Side-chain chemistry of a nanobody interface with a DUF3347 protein

The site considered here, on a DUF3347 domain-containing protein from a Bdellovibrionales bacterium, intersperses aliphatic side chains with polar and charged ones across helices and loops. A binder must cover the nonpolar patches without leaving the neighboring polar groups buried and unpaired. All structures and outcomes below come from a predictive model, and real binding may differ.

Target sequence: MNFAALIFLPFIFIFSQPIEARISSKRIELTPAIRNELNLILQNTNQLHSACINDDEGSIEKATEKVINSLKRATKNSSMAQVQATHLVKILSAALEKLEVSQNYSGQKRRDSLLEAFKDLVQIAQVYKLEKYNIFFCNKDKALWLQKSSMPKNPINPKKFGKCGRLVQ

Starting nanobody (VHH) sequence: QVQLVESGGGLVQPGGSLRLSCAASGFTISDRYMYWVRQAPGKGPEWLSHMGDGKPSMKYTDSVKGRFTISRDNAKNTLYLQMNSLKPDDTAVYYCVALPLGPPPGLYWGQGTQVTVSS

Folding the sequences together gives this model.
Amino acid sequence: MNFAALIFLPFIFIFSQPIEARISSKRIELTPAIRNELNLILQNTNQLHSACINDDEGSIEKATEKVINSLKRATKNSSMAQVQATHLVKILSAALEKLEVSQNYSGQKRRDSLLEAFKDLVQIAQVYKLEKYNIFFCNKDKALWLQKSSMPKNPINPKKFGKCGRLVQ
Amino acid sequence: QVQLVESGGGLVQPGGSLRLSCAASGFTISDRYMYWVRQAPGKGPEWLSHMGDGKPSMKYTDSVKGRFTISRDNAKNTLYLQMNSLKPDDTAVYYCVALPLGPPPGLYWGQGTQVTVSS
Repeated sequence: MNFAALIFLPFIFIFSQPIEARISSKRIELTPAIRNELNLILQNTNQLHSACINDDEGSIEKATEKVINSLKRATKNSSMAQVQATHLVKILSAALEKLEVSQNYSGQKRRDSLLEAFKDLVQIAQVYKLEKYNIFFCNKDKALWLQKSSMPKNPINPKKFGKCGRLVQ
Repeated sequence: QVQLVESGGGLVQPGGSLRLSCAASGFTISDRYMYWVRQAPGKGPEWLSHMGDGKPSMKYTDSVKGRFTISRDNAKNTLYLQMNSLKPDDTAVYYCVALPLGPPPGLYWGQGTQVTVSS
């Protein structure tokens, strides 16, 4: 037996392991029907982001209701009974509950409540193969959100931390 | 650093059994939705079963129901797939996948372990 072959096996094993398991870029494909529902949710979430930046309570309320309605429609889709959709249904239901709670508040308390829903909605964009959005994190207020445009605009603290945001993949 | 390392794959005859393991580090598996996913040559991924963050959800795809059992050991931070009555159609790469349930965000895949069921 060649002594060199035994040495190479442990070395190859060490090199093959860590980076790809850490953060996967392999997003989950869904049926066109479910994918279309999720793309609408993200499009409405981007409109909610814009409303938060424009700082108009009426526009935030209306944009939030659009996201709520798209979440309700998606969770009623019969394809959501599939094994692969179990996680998706949990995330959509969590986001829906948090958005409904946010409508009981205004001002900063509404924005803090919206942040909890944005954390769920960002997970949808990270896990599933969908229309591309930029995901930003601000380490100063721990805000996490998605937006279509490439310049970060913090929707939670737009005056104090408006340009704070690091791109998250 | 998050890692998922699958093991326990190999060559097995039809009717045989294997137990797959997925050792997780860098997070607690009970904080995530943990899935077993397999991909056969030339086919799309098949999501076999999962364990959630609360009481275990033992939902299985029809092709493996009654033959495969998902379980976890929280003390070892390890997910398992017991595979019984193996068939040639079970030949695939088997992946452990961690889906987010909150912070930190992220989708994590293991490297996969090959299972080959052949005479």

Residues are numbered sequentially along each chain, without an antibody numbering scheme. Every mutation is in the nanobody, and each trial is compared with the parent sequence, the best design up to that point.

The first trial combines Y33I and Y35L in CDR1 with L107Y in CDR3, and underperforms in silico. In the parent, Y33 lies against target T86, H87 and K90, Y35 hydrogen-bonds to the backbone of target V83 and H87, and L107 contacts target I28 and V127. The variant has no reliably predicted binding mode, and the three effects cannot be separated.

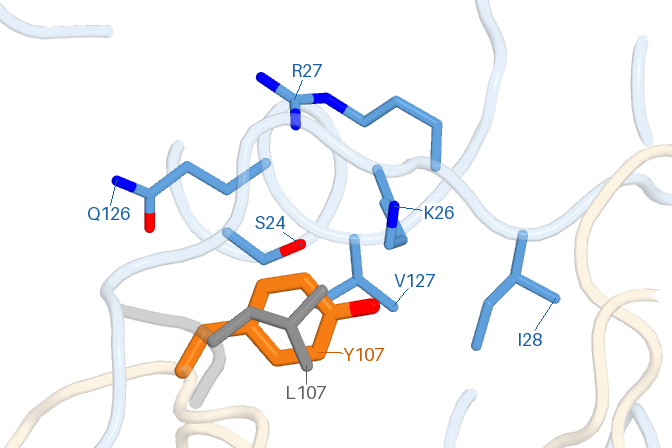
L107Y near target I28 and V127, with the old side chain gray, the new one orange and target residues blue. Throughout, dashed lines are the polar contacts of just the one model drawn; some don't hold up in repeat predictions, and the text doesn't count them.

Y108L, in CDR3, is disfavored by the calculation. The parent tyrosine rests on target I23, whereas the leucine variant cannot be placed with confidence. The broad ring may cover this aliphatic side chain better than leucine does.

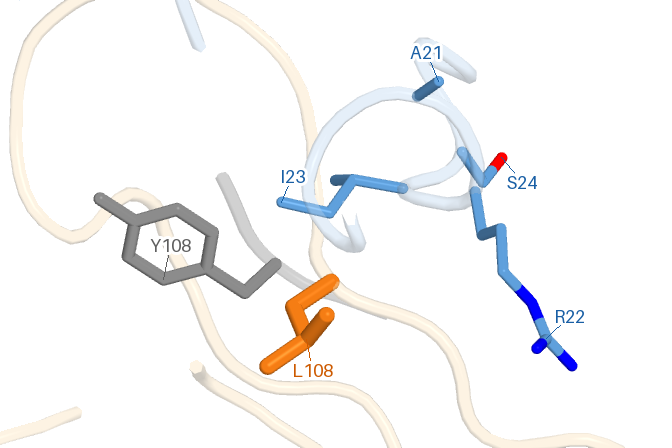
Y108L near target R22 and I23.

Y35K is predicted to weaken binding. Besides its hydrogen bonds to the target backbone, Y35 packs against target V83. A flexible, charged lysine probably cannot fill both roles, although the model gives no dependable complex in which to check this.

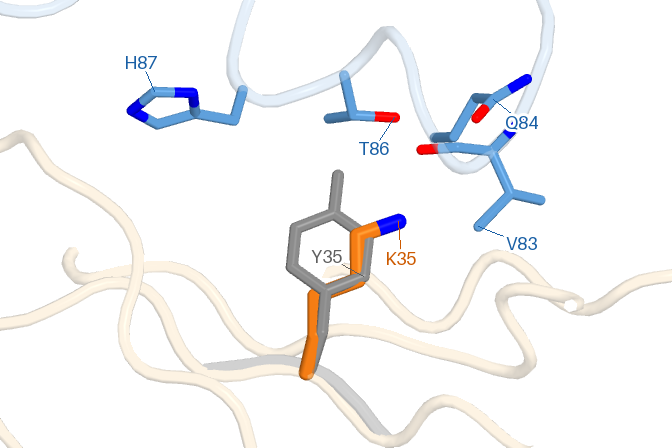
Y35K, laid onto the parent pose, near target V83, T86 and H87.

The calculation disfavors L99E in CDR3. L99 sits among target I28, H87 and V127, a largely nonpolar setting in which a carboxylate would likely be costly to bury. The variant's position on the target is uncertain.

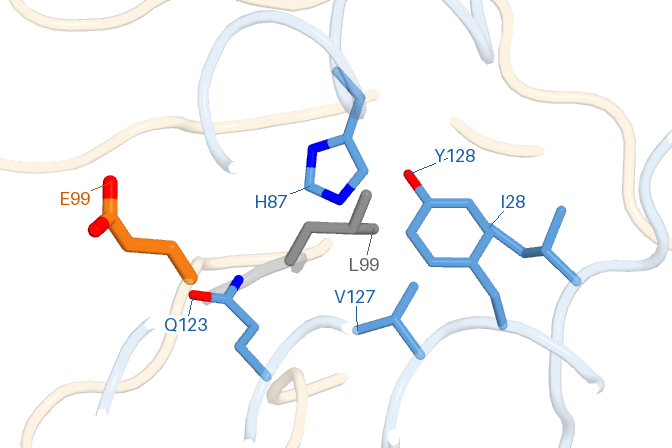
L99E near target I28, H87 and V127.

Together, Y35F, K59Y in CDR2 and Y108W underperform in silico, and the resulting complex is poorly defined. Phenylalanine lacks the hydroxyl with which Y35 can bond to the target, K59Y replaces a hydrogen-bond donor to the backbone of target A81, and tryptophan enlarges the ring that meets target I23. Any of these could be responsible.

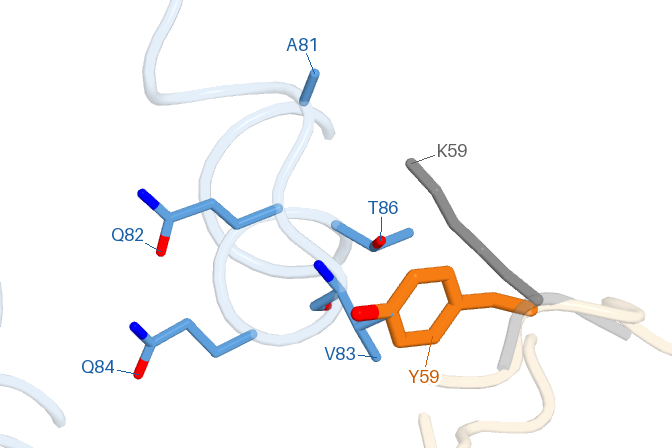
K59Y, laid onto the parent pose, near target A81, V83 and T86.

Y33L alone is predicted to weaken binding, and no trustworthy pose emerges. Leucine is hydrophobic but lacks the flat face that the parent residue lays across target T86, H87 and K90, which suggests that shape matters here.

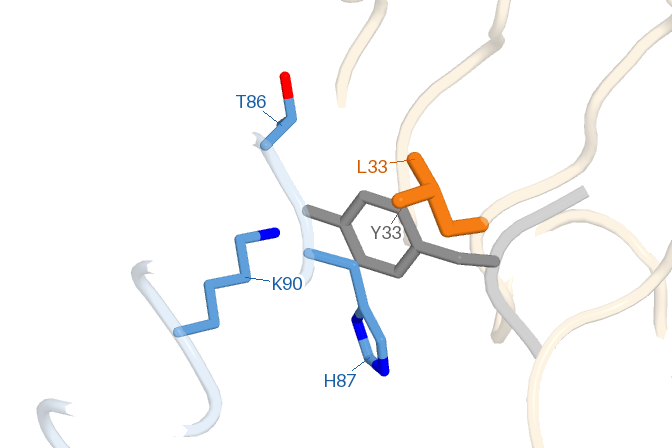
Y33L near target T86, H87 and K90.

I29V in CDR1, with P100L and L101V in CDR3, is disfavored by the calculation. In the parent, I29 has no persistent target contact, P100 touches target H87, Q123 and V127 and hydrogen-bonds to H87 through its backbone, and L101 lies against target K90. Altered CDR3 shape or packing may contribute, but the variant's geometry is too uncertain to tell.

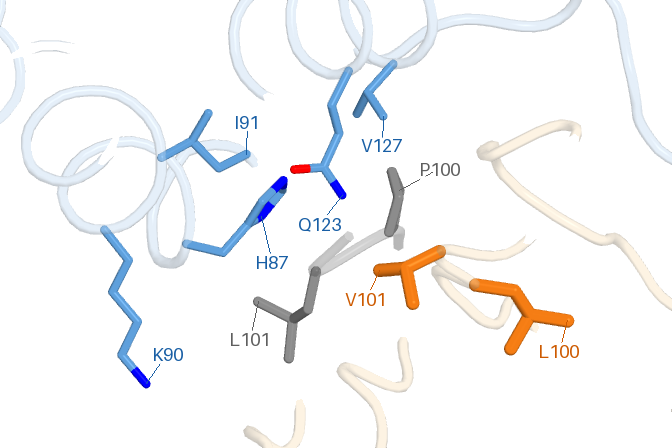
P100L and L101V near target H87, K90, Q123 and V127.

The combination of D53R in CDR2 with L99E and P100R underperforms in silico and is not docked reliably. D53R turns the salt-bridge partner of target K90 into a like charge, while the other mutations put charges where the parent packs on target H87 and V127. L99E is already disfavored alone, so neither arginine can be judged individually.

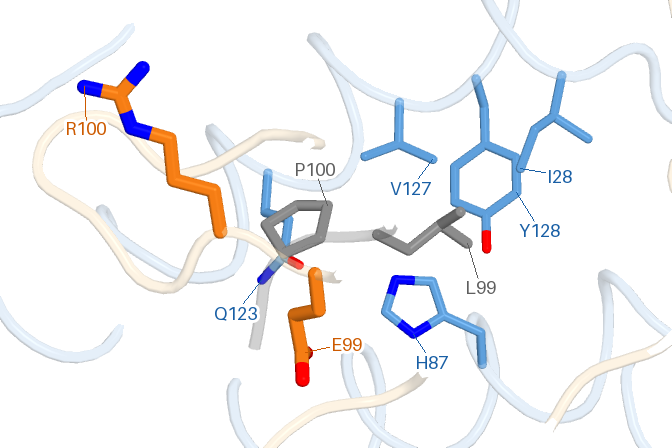
P100R and L99E near target I28, H87 and V127.

L99T, P100S and G102T, all in CDR3, are jointly predicted to weaken binding. The first two put small polar side chains in place of nonpolar ones at target H87 and V127, and the third adds bulk where glycine only grazes target Q123. Lost hydrophobic packing is a plausible cause, though the model settles on no clear arrangement.

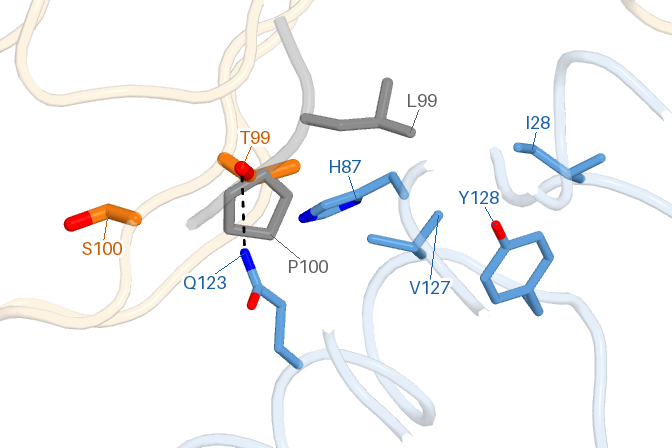
L99T and P100S near target I28, H87 and V127.

L99F underperforms in silico, also without a well-determined complex. Since phenylalanine keeps the position nonpolar, the space among target I28, H87 and V127 appears to select for size and shape as well as hydrophobicity.

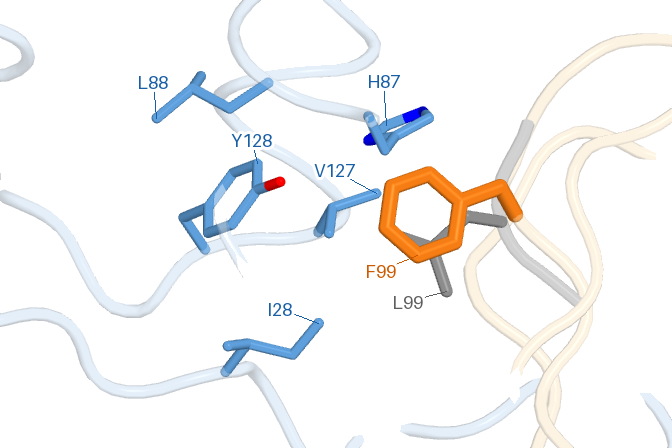
L99F, laid onto the parent pose, near target I28, H87 and V127.

Y33F is favored by the calculation, and this variant becomes the parent sequence. The ring retains its contacts with target T86, H87 and K90. Elsewhere, nanobody P103 gains contact with target K119 and P100 loses contact with target Q123. Taken with Y33L, this suggests that the ring is useful, while the hydroxyl, which has no evident target partner, is a burden.

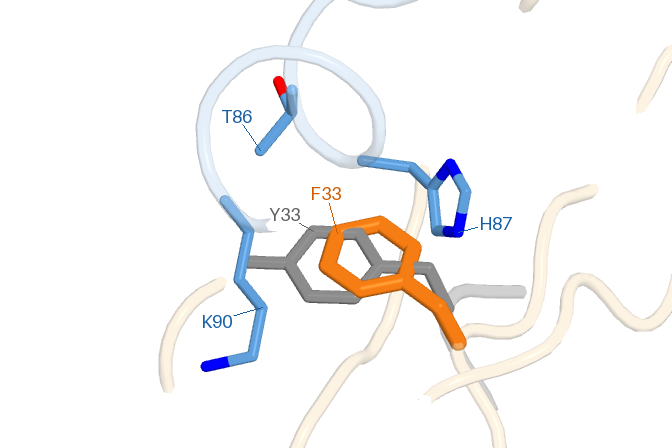
Y33F near target T86, H87 and K90.

D53G, L99I and P100V together outperform the parent by a wide margin in silico, and all three are carried forward. The pose shifts. The salt bridge to target K90 gives way to a hydrogen bond from the G53 backbone, I99 keeps target H87 and V127 but leaves I28, and V100 has no persistent target contact. Nanobody Y35 exchanges its bond to the target V83 backbone for one to target T86, while W47 gains packing on target V83 and K59 on target T86. Nanobody H50 loses a hydrogen bond to target T86, and L101 leaves target K90. The gain may come from this overall reseating, and no single mutation can be credited.

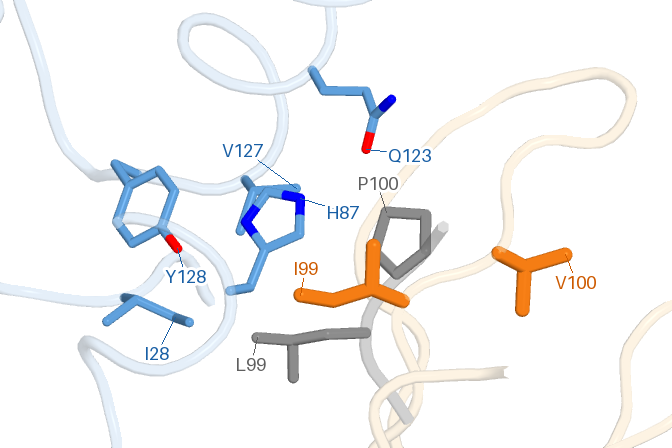
L99I and P100V near target I28, H87 and V127.

Y35H, I99Q and P104W are strongly disfavored as a group, and the binding mode becomes uncertain. Histidine may be too short to reproduce the bonds from Y35 to target T86 and the H87 backbone. Glutamine brings polarity to the contact with target H87 and V127, and tryptophan is far larger than the CDR3 proline resting on target V168. Their separate contributions are unknown.

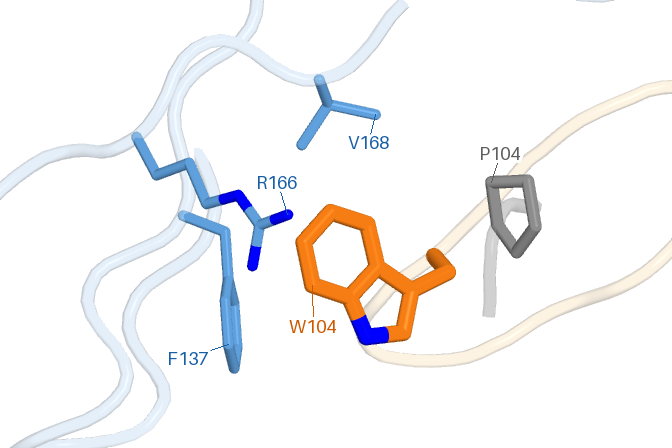
P104W near target F137, R166 and V168.

G53S and G54N in CDR2, with G106E in CDR3, are predicted to weaken binding considerably. The G53 backbone bond and the faint G54 contact with target K90 both disappear, and position 106 has no lasting target contact before or after. Nanobody F33 and Y35 also lose their interactions with target T86, while K59 trades packing on it for a hydrogen bond. The glycines may permit a close fit or a loop conformation that larger residues disturb.

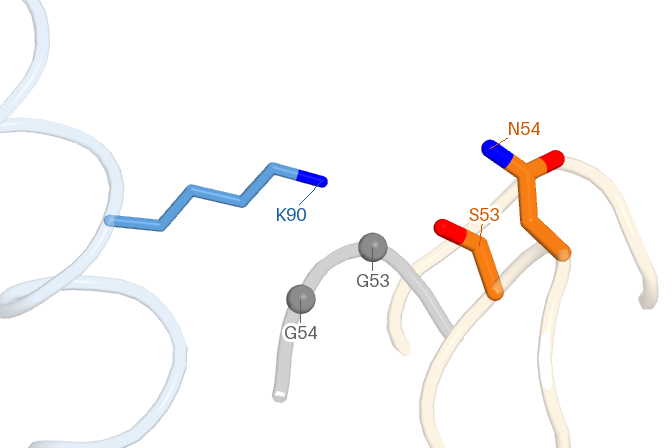
G53S and G54N near target K90.

P105A, in CDR3, underperforms in silico. The proline only brushes target Q126, whereas alanine packs against it and adds a backbone hydrogen bond. Nanobody Y95 also reaches target R22, but framework W109 loses its bond to the backbone of target K26. That loss, or a more flexible loop, may outweigh the new contacts.

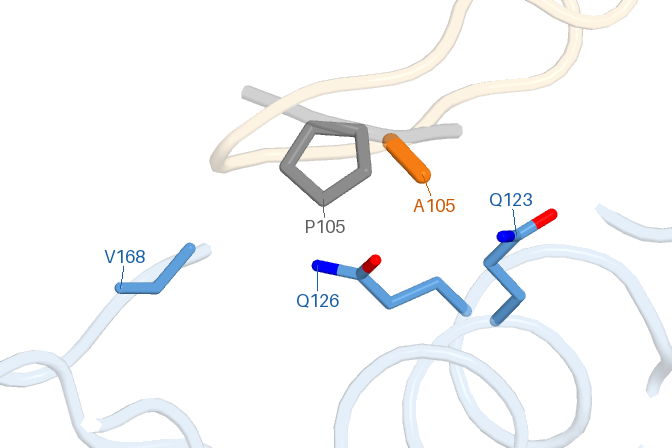
P105A near target Q123, Q126 and V168.

T28S, in CDR1, is essentially neutral in the calculation, and the parent is retained. Neither threonine nor serine engages the target consistently, which fits a position outside the interface.

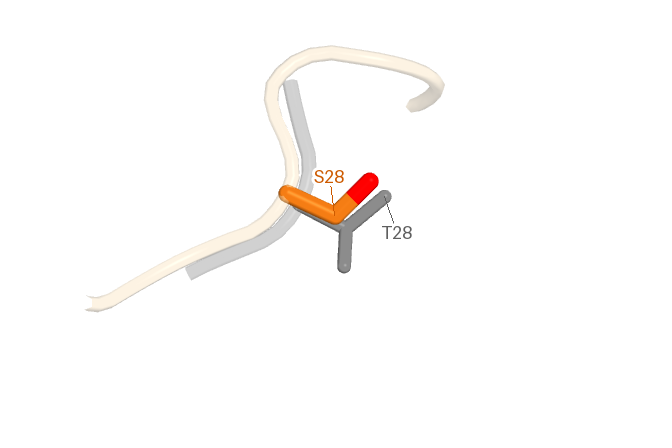
T28S, with no target residue close enough to be drawn.

The reversion F33Y is strongly disfavored by the calculation. Tyrosine still meets target H87 and K90 but no longer packs on T86. The result agrees with the earlier Y33F trial and suggests that the hydroxyl is also poorly accommodated in the shifted pose.

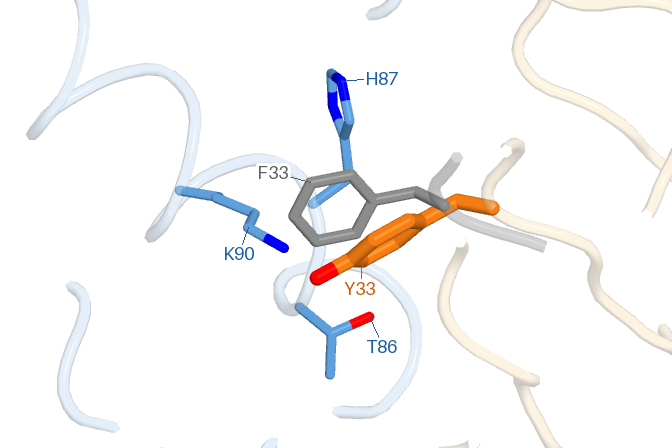
F33Y near target T86, H87 and K90.

The best design overall carries Y33F, D53G, L99I and P100V. It far outperforms the starting nanobody in silico, and its interface is predicted with confidence.

Final sequence: QVQLVESGGGLVQPGGSLRLSCAASGFTISDRFMYWVRQAPGKGPEWLSHMGGGKPSMKYTDSVKGRFTISRDNAKNTLYLQMNSLKPDDTAVYYCVAIVLGPPPGLYWGQGTQVTVSS

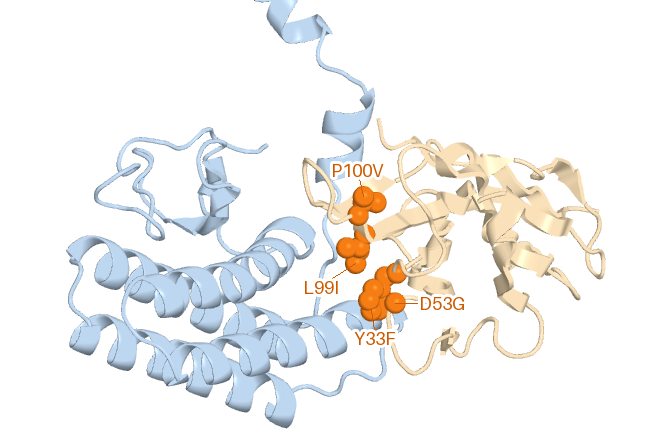
The final complex, with the target pale blue, the nanobody pale orange and the side chains that differ from the start shown as orange spheres.

The predictions favor a binder centered on target V83, T86, H87 and K90. Against this stretch they favor an aromatic ring without a hydroxyl at nanobody position 33, and a tyrosine at 35 that both packs and hydrogen-bonds. Position 99 suits a branched aliphatic residue against target H87 and V127. Glycines at 53 and 54 suit the approach to target K90, although the evidence for them, as for I99 and V100, comes only from combined mutations. In the final model, nanobody W47, H50 and K59 extend the contact around target V83 and T86, L101 and P104 reach target Q123 and V168, and L107 and W109 cover target I23 and K26 to I28.

The calculation argues against leucine or tyrosine at nanobody position 33, lysine at 35, glutamate or phenylalanine at 99, and alanine at 105. It also disfavors leucine at 108 in the starting design. It does not favor salt bridges or added hydrogen bonds for their own sake, and their predicted value appears to depend on how the rest of the interface fits.